Side-chain swaps in an antibody Fv against a LytTR-type domain

The target is an HTH LytTR-type domain-containing protein from Bacteroidota: MNAYLFIHYDRKFIRIRLDEILYVFAEGQRSKIVTGNATYLPHLQIGKLEKCLPPDHFLRINRSTIVPLDKITWFTKEEVSVNGQVIGIGGRYLDDLKGRICLPMFCAELK

The starting Fv is: VH: QVQLVESGGGLVKPGGSLRLSCAASGFTFDEYQMTWIRQAPGQGLEWVSYISRGGGRTYYADSVKGRFTISRDNAKNSLFLQMNSLRVEDTAVYYCARNGHINSLDVWGQGTTVTVSS VL: DIQMTQSPSSLSASVGDRVTITCRASQSIYHNLNWYQQKPGKAPKLLIYAADSLQSGVPSRFSGSGSGTDFTLTISSLQPEDFATYYCQQTNTSPFTTFGQGTRLEIK

Predicted structure:
């Protein structure tokens, strides 16, 4: 399945390929979508944008940041490494991460 | 108002110790990683140390590793830098800073001055 | 280690001028670059994060651009309060991070 998102930006609906997204973060009432080639700043709060992203590929890790799951290399109860950069996990977001990643200790909780 | 206030700087002889403190207010301190940055007189900015929001992970610049220890007390909204075996080249203004979006340093204290001199 | 080189080391400009300061990374850092302003005797202030995102409360005459190795901070119309030293910072290897050596901007 080709995965993409349409956003309203610069008076247009622009297609963004989900596999090109490096991270998303809150910027006031807008969300900044960063790709390898460009950045986009739709007028959409991060919580609403989160609902438009497939939950099996993207995870909100704190109140201001969404990351692609396939770019996480390691995590702890406090931090996640994304593309070599360490970013903090908000406390209530850690349970969501554990629930989406199948590990020997977490696999019994996946349904 | 979001605010960071450093204290504990002063004059110390080489080989001595100082403990810097940083008091945070106006935000939920235990939700943020914190960073120490220093600036020697007339020089640029140098990263010193970083601590995760709960304190479980710490990182240091090579120049201070083994001599400096970063810590935090989230109940007291406080960040600390224990500086041991101080050297003349540690002379600087020390800033505490909050890690914002993608590790940008979006809030800074006013700095505290450390002078290491014979 | 990633080296960050700013150009120029200093410059003078008149109020109203368009000012451009550059920062070059020794290897690709993608968009992981921030810009700070520091006035004499004061702490640095974040201007731009993630190469081109304007920090809340920063005047719109400031803008950032670039990706990979070459980055630019632009002040579209210089104001008297913009007299300061400007630093870039790479965060591609955070928590290990590197600042440029700074660019001092003087008003003529």
């Amino acid at each position: 399945m080709n995965a993409y998102l349409f956003i309203h930006y610069d008076r247009k609906f622009i297609r963004i390929r989900l596999d090109e997204i490096l991270y998303v973060f809150a910027e006031g009432q807008r969300s900044k979508i960063v790709t390898g080639n460009a950045t986009y700043l739709p007028h959409l709060q991060i919580g609403k944008l989160e609902k438009c992203l497939p939950p099996d590929h993207f995870l909100r890790i704190n109140r201001s940041t969404i990351v692609p799951l396939d770019k996480i290399t390691w995590f702890t109860k406090e931090e996640v490494s994304v593309n070599g950069q360490v970013i903090g996990i908000g406390g209530r977001y850690l349970d969501d991460l554990k629930g989406r990643i199948c590990l020997p200790m977490f696999c019994a909780e996946l349904k | 108002q979001v605010q960071l206030v450093e204290s504990g700087g002063g004059l110390v002889k080489p080989g001595g110790s100082l403990r810097l403190s940083c008091a945070a207010s106006g935000f939920t301190f235990d939700e943020y990683q914190m960073t120490w940055i220093r600036q020697a007189p007339g020089q640029g900015l140098e990263w010193v140390s970083y601590i995760s929001r709960g304190g479980g992970r710490t990182y240091y610049a090579d120049s201070v590793k083994g001599r400096f220890t970063i810590s935090r007390d989230n109940a007291k909204n406080s960040l600390f830098l224990q500086m041991n075996s101080l050297r003349v080249e540690d002379t600087a203004v020390y800033y505490c800073a909050r890690n914002g979006h993608i590790n940008s340093l979006d809030v800074w204290g006013q700095g505290t001055t450390v002078t290491v001199s014979s | 280690d990633i080296q960050m080189t700013q150009s120029p080391s200093s410059l003078s400009a008149s109020v109203g001028d368009r000012v451009t300061i550059t920062c070059r990374a020794s290897q690709s850092i993608y968009h992981n670059l921030n810009w700070y302003q520091q006035k004499p005797g004061k702490a640095p202030k974040l201007l731009i994060y993630a190469a081109d995102s304007l920090q809340s409360g920063v005047p719109s005459r400031f803008s950032g651009s670039g990706s990979g190795t070459d980055f630019t901070l632009t002040i579209s119309s210089l104001q008297p309060e913009d007299f300061a030293t400007y630093y870039c910072q790479q965060t591609n290897t955070s928590p290990f991070t590197t600042f440029g050596q700074g660019t001092r901007l003087e008003i003529k």

The site is mostly strand, including Tyr23, Phe25, Lys32, Val34 and Gln85 to Gly88, with loops supplying Arg63 and Glu78. At the start, CDR-H2 sits against Glu78 and Glu79, CDR-H3 covers Tyr23 and Phe25, CDR-L2 meets Lys32 and Thr39, and both chains reach Gln85.

Binder residues carry H: or L: and are numbered sequentially along each chain; target residues have no prefix. Every structure and effect here comes from prediction, with no binding measured. Each mutant is compared with the parent, the best design up to that point.

1. H:Glu31Tyr with H:Tyr50Leu gives a predicted loss. In the parent, H:Glu31 forms a salt bridge with Arg63 and H:Tyr50 hydrogen-bonds to Glu79. Tyrosine lacks the charge and leucine the hydroxyl, but the mutant cannot be placed reliably on the target, so its contacts are unknown.

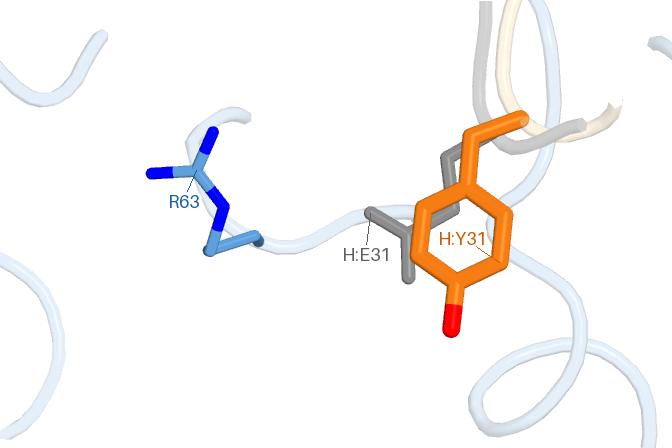
H:Glu31Tyr beside Arg63, with the old side chain gray, the new one orange and target residues blue. Dashes in these pictures mark polar contacts in a single prediction; the text follows the consensus of the predictions, so the two can differ.

2. The mutant with H:Gln33Met and L:Leu54Arg is predicted to bind more weakly. H:Gln33 only grazes Glu78, Ile87 and Gly88, and L:Leu54 is just within reach of Glu27. No dependable complex emerges, and such slight contacts do not explain the loss.

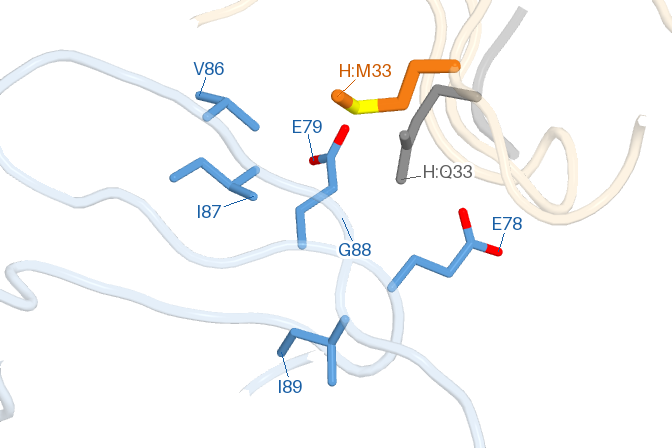
H:Gln33Met with Glu78, Glu79 and Val86 to Ile89.

3. With L:Tyr49Ile and L:Ser53Lys, predicted binding is reduced. The framework tyrosine lies against Phe25 and hydrogen-bonds to Glu27, while the serine bonds to Glu27 and Lys32. Removing the ring could cost packing, and the new lysine might repel Lys32, though the mutant's placement is too uncertain to tell.

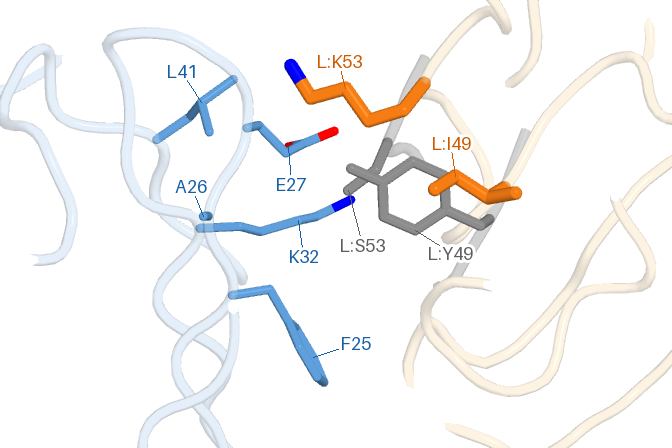
L:Tyr49Ile and L:Ser53Lys with Phe25, Glu27 and Lys32.

4. H:Arg53Leu and L:Asp52Arg bring a large predicted gain. The leucine gives up a hydrogen bond to the Ile89 backbone and nestles against Gly88 and Ile89, while H:Gln33 gains packing with Ile87 and bonds to the Val86 and Gly88 backbone. L:Arg52 trades the Lys32 salt bridge and Thr39 bond for a bond to the Gly36 backbone, and L:Ser53 lets go of Lys32. A compact nonpolar residue may seat the heavy chain better along this strand, but the swaps cannot be credited separately. Both enter the parent.

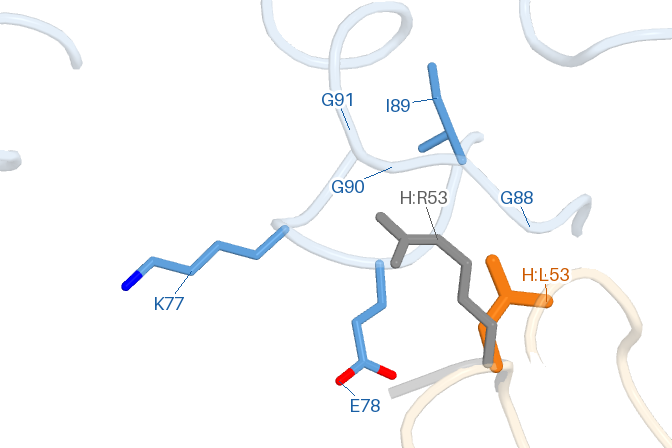
H:Arg53Leu with Glu78, Gly88 and Ile89.

5. The modelled interaction gets weaker with H:Gly54Glu, L:Asn32Asp and L:Pro95Leu. H:Glu54, replacing a glycine that hardly reaches Glu78, rests against it and bonds to it through the main chain. L:Asp32 keeps Gln85 but loses the Asn83 backbone bond, plausibly because a carboxylate cannot donate to a carbonyl. L:Leu95 loses the proline's packing with Val86, and L:His31 leaves Tyr23.

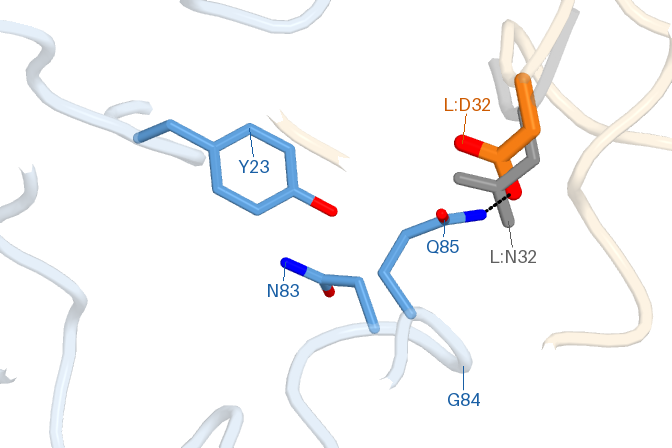
L:Asn32Asp with Tyr23, Asn83 and Gln85.

6. Combining H:Gly54Glu, H:Tyr59Glu and L:Thr91Ser improves predicted binding. H:Glu54 again engages Glu78, as do the backbones of H:Leu53 and H:Gly55, so main-chain bonding may offset the like charges. H:Glu59 makes no lasting contact where tyrosine brushed Glu79, and L:Ser91 keeps the threonine's bonds to Gln85. All three carry forward. The previous loss now points toward its light-chain swaps, though the Asn83 bond cannot be the whole reason, since it disappears here too.

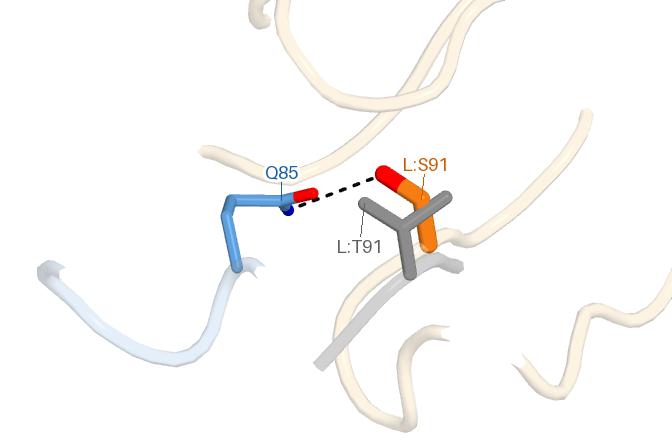
L:Thr91Ser beside Gln85.

7. The mutant carrying H:Asn103Ser and L:Ser91Ala is predicted to bind more tightly. H:Ser103 drops the asparagine's bond to the Val86 backbone and holds Gln85 through both main chain and side chain; L:Ala91 keeps only its main-chain bond to Gln85. Smaller residues may let the loops settle closer: H:His101 gains a bond to Ser64, H:Ile102 reaches Ile87 and L:Asn32 recovers Asn83, although H:Leu53 leaves Ile89 and H:Gly55 releases Glu78. Both swaps are kept.

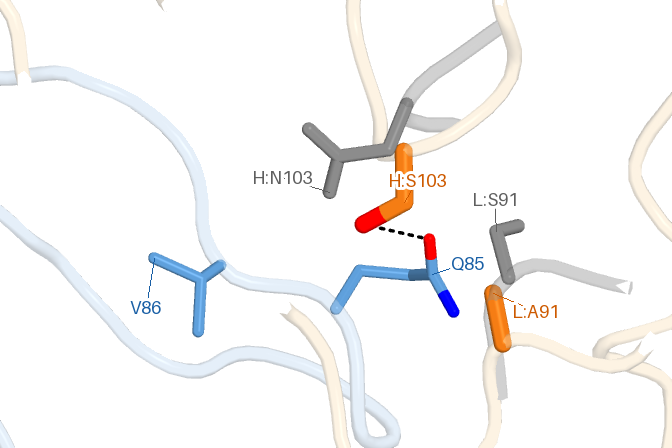
H:Asn103Ser and L:Ser91Ala with Gln85 and Val86.

8. H:Gly56Lys plus L:Ser94Thr produces a predicted loss. The lysine retains the main-chain bond to Glu78 and adds packing but no salt bridge, while H:Glu54 ends up close to that like charge. L:Thr94 still bonds to the Gly84 and Val86 backbone but loses the serine's packing with Gln85 and Val86. CDR-H3 also loses its Ser64 and Ile87 contacts, suggesting that added bulk at one position or the other shifts the fit.

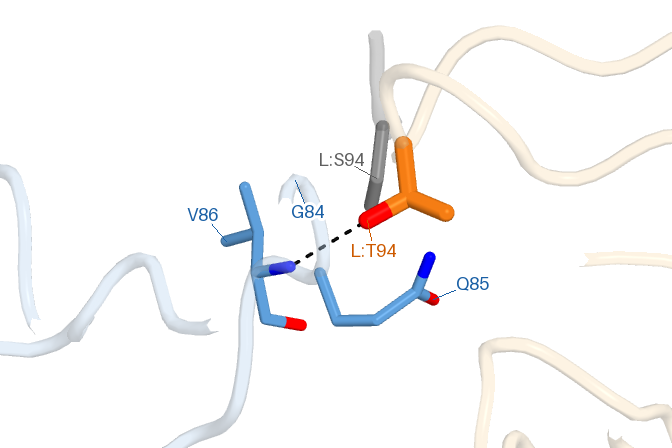
L:Ser94Thr with Gly84, Gln85 and Val86.

9. With L:Arg52Gln and L:Ser53Ala, the modelled interaction gets stronger. The arginine bonded to the Gly36 backbone and touched Asn37. Glutamine, able to both donate and accept, bonds to the Thr35 and Ala38 backbone and to Thr39, and lies along Asn37 and Ala38. L:Ala53 exchanges the serine's Thr39 bond for nonpolar contact with Val34. The swaps appear complementary, one taking over Thr39 from the other, and both join the parent.

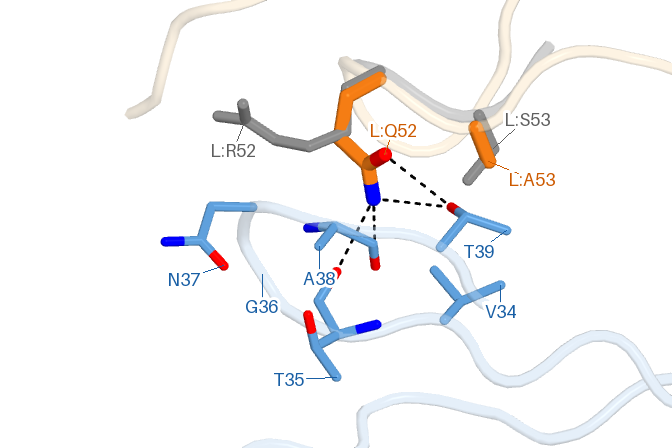
L:Arg52Gln and L:Ser53Ala with Val34 to Thr39.

10. H:Glu31Asp, H:Leu53Phe and L:Gln52Tyr sharply reduce predicted binding. The aspartate keeps the Arg63 salt bridge, and the phenylalanine adds Ile89 to the leucine's contacts. L:Tyr52 spreads over Gly36 to Thr39 but retains only the Thr35 bond, while L:Ala53 leaves Val34 and H:Gln33 loses the Val86 backbone. Extra aromatic surface seems a poor exchange for those interactions.

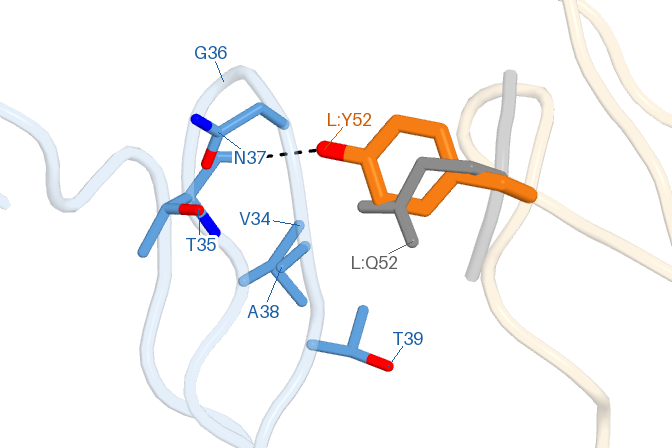
L:Gln52Tyr with Val34 to Thr39.

11. Predicted binding is essentially unchanged by H:Glu31Tyr with L:Ala91Asp, so the parent stays. The tyrosine leans on Arg63 in place of the salt bridge, and the aspartate adds a side-chain bond to Gln85. Unless these effects cancel, both positions are tolerant. That casts suspicion on H:Tyr50Leu in the first mutant, although the parent was different.

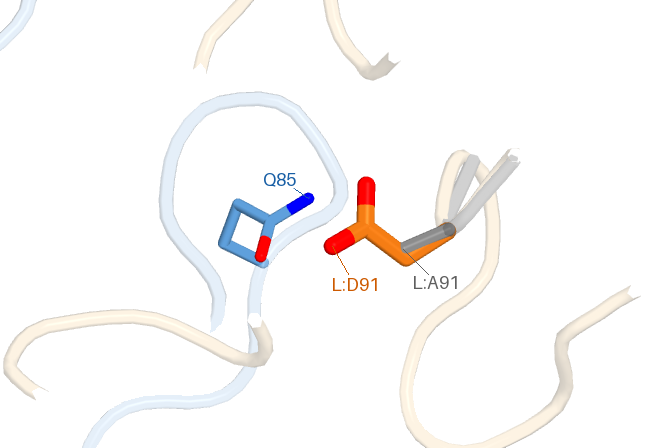
L:Ala91Asp beside Gln85.

12. H:Glu54Gln with H:Ser103Tyr is predicted to bind far more weakly. The glutamine reproduces the glutamate's contacts with Glu78, whereas the tyrosine loses the serine's bonds to Gln85 and scarcely reaches it. CDR-H3 comes away from Ser64 and Ile87, and L:His31 loses packing with Gly36. The likelier cause is a ring too large for H:103.

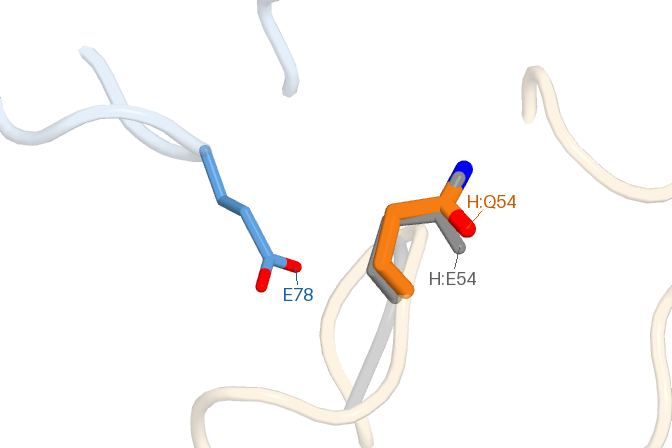
H:Glu54Gln beside Glu78.

13. A large predicted loss follows H:His101Ile and H:Ile102Leu. H:Ile101 still meets Phe25 but cannot hydrogen-bond to Ser64, and H:Leu102 keeps Tyr23, Phe25 and Gln85 but misses Ile87. H:Gln33 loses Val86, L:Asn32 loses Asn83 and L:Tyr49 leaves Phe25. Hydrophobicity alone seems insufficient here; a polar ring and the position of the branch may both matter.

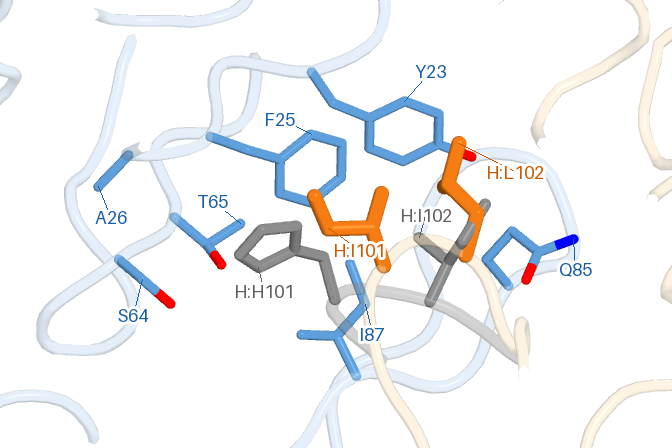
H:His101Ile and H:Ile102Leu with Tyr23, Phe25, Ser64, Gln85 and Ile87.

14. With H:Tyr50Lys and L:Ser56Gly, the modelled interaction gets much weaker. Despite its complementary charge, the lysine hardly reaches Glu79, the tyrosine's bonding partner. H:Gln33 switches from Val86 to Glu79, and CDR-H3 loses Ser64 and Ile87. L:56 is marginal before and after, so the rigid reach of H:Tyr50 probably matters, consistent with the earlier leucine mutant.

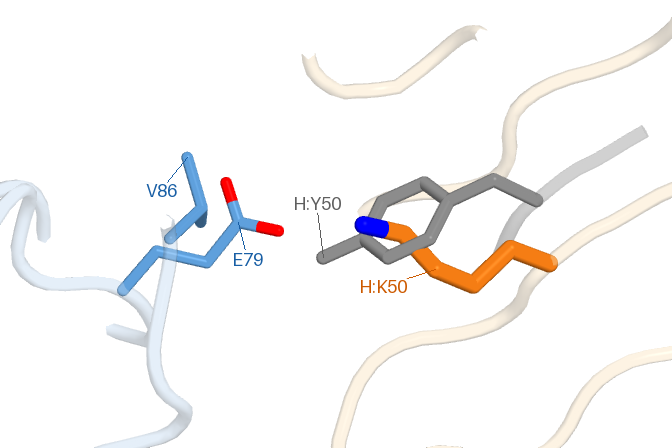
H:Tyr50Lys with Glu79 and Val86.

15. L:Gln55Tyr and L:Ser56Lys leave predicted binding about the same, and neither is kept. Both original residues skim the edge of the site near Lys32. The tyrosine finds no stable partner, and the lysine touches Glu27 without forming a salt bridge, so this rim seems to contribute little.

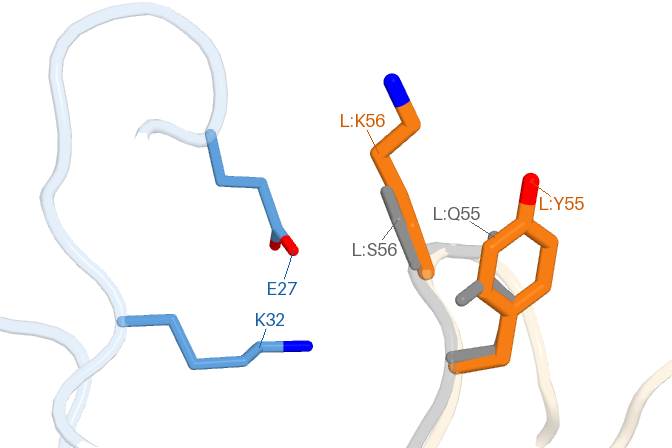
L:Gln55Tyr and L:Ser56Lys with Glu27 and Lys32.

16. For L:Ala53Asn with L:Ser94Asn, predicted binding is greatly reduced. L:Asn53 leaves Val34 for Lys32 and Thr39. L:Asn94 bonds to Gln85 and the Gly84 backbone, but loses the serine's main-chain pairing with Gly84 and its Val86 bond. CDR-H3 again loses Ser64 and Ile87, as it did with L:Thr94, suggesting that larger side chains make local contacts at the expense of the overall fit.

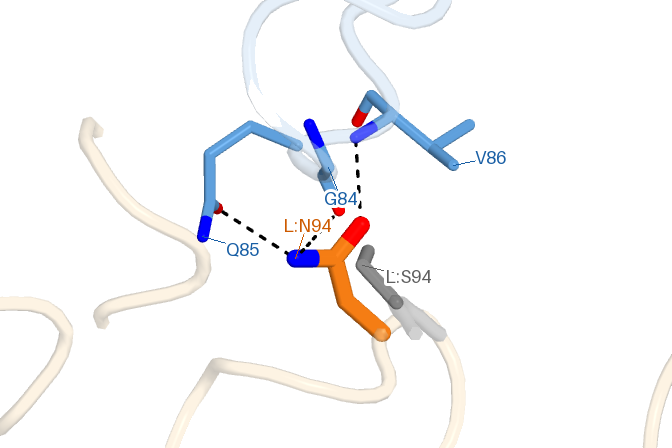
L:Ser94Asn with Gly84, Gln85 and Val86.

17. H:Gln33Glu with L:Pro95Leu causes a large predicted loss. The glutamate loses the Val86 backbone bond, perhaps for want of an amide donor, and CDR-H2 sheds contacts with nearby Glu78, possibly through repulsion. L:Leu95 lacks even the proline's light contact with Val86. That swap also appeared in an earlier weaker mutant, so it may share the blame.

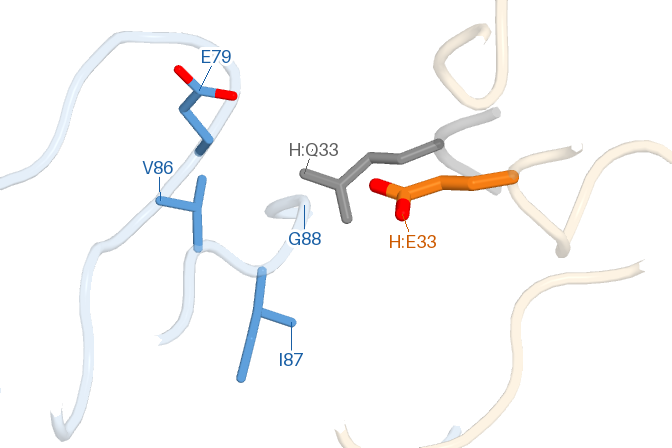
H:Gln33Glu with Glu79 and Val86 to Gly88.

The best design is mutant 9, confidently modelled and predicted to bind far more tightly than the start. It carries H:Arg53Leu, H:Gly54Glu, H:Tyr59Glu, H:Asn103Ser, L:Asp52Gln, L:Ser53Ala and L:Thr91Ala.

Its sequence is: VH: QVQLVESGGGLVKPGGSLRLSCAASGFTFDEYQMTWIRQAPGQGLEWVSYISLEGGRTEYADSVKGRFTISRDNAKNSLFLQMNSLRVEDTAVYYCARNGHISSLDVWGQGTTVTVSS VL: DIQMTQSPSSLSASVGDRVTITCRASQSIYHNLNWYQQKPGKAPKLLIYAAQALQSGVPSRFSGSGSGTDFTLTISSLQPEDFATYYCQQANTSPFTTFGQGTRLEIK

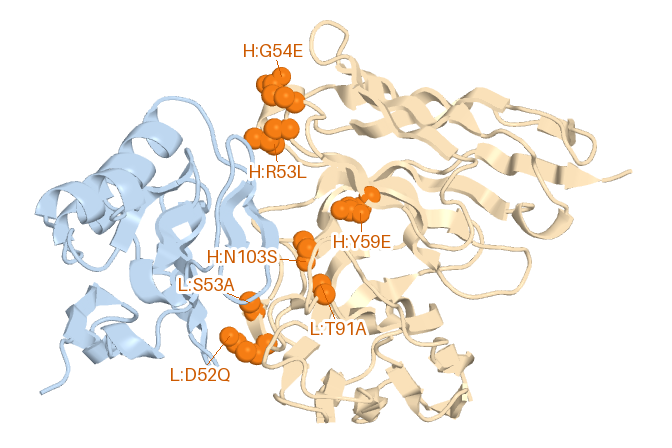
The final complex, with the target pale blue, the binder pale orange and side chains that differ from the start as orange spheres.

The predictions favor a binder that closely follows the target's exposed backbone, though every swap was tested in company. Around Gly84 to Val86, they favor small residues at H:103 and L:94, with amides at H:33 and L:32. The patch of Tyr23, Phe25 and Ile87 suits H:Ile102, flanked by H:His101, which also bonds to Ser64, and L:Tyr49. Glu78 and Glu79 are held by the CDR-H2 main chain, H:Ser52, H:Tyr50 and H:Arg57, with leucine at H:53 against Gly88. Along Val34 to Thr39, the preference is for glutamine at L:52 beside alanine at L:53.

H:31, L:55, L:56 and L:91 appear more forgiving. The predictions argue against aromatic bulk at H:103 or L:52, larger residues at L:53 or L:94, acids in place of the amides at H:33 and L:32, and replacing H:Tyr50 or L:Pro95.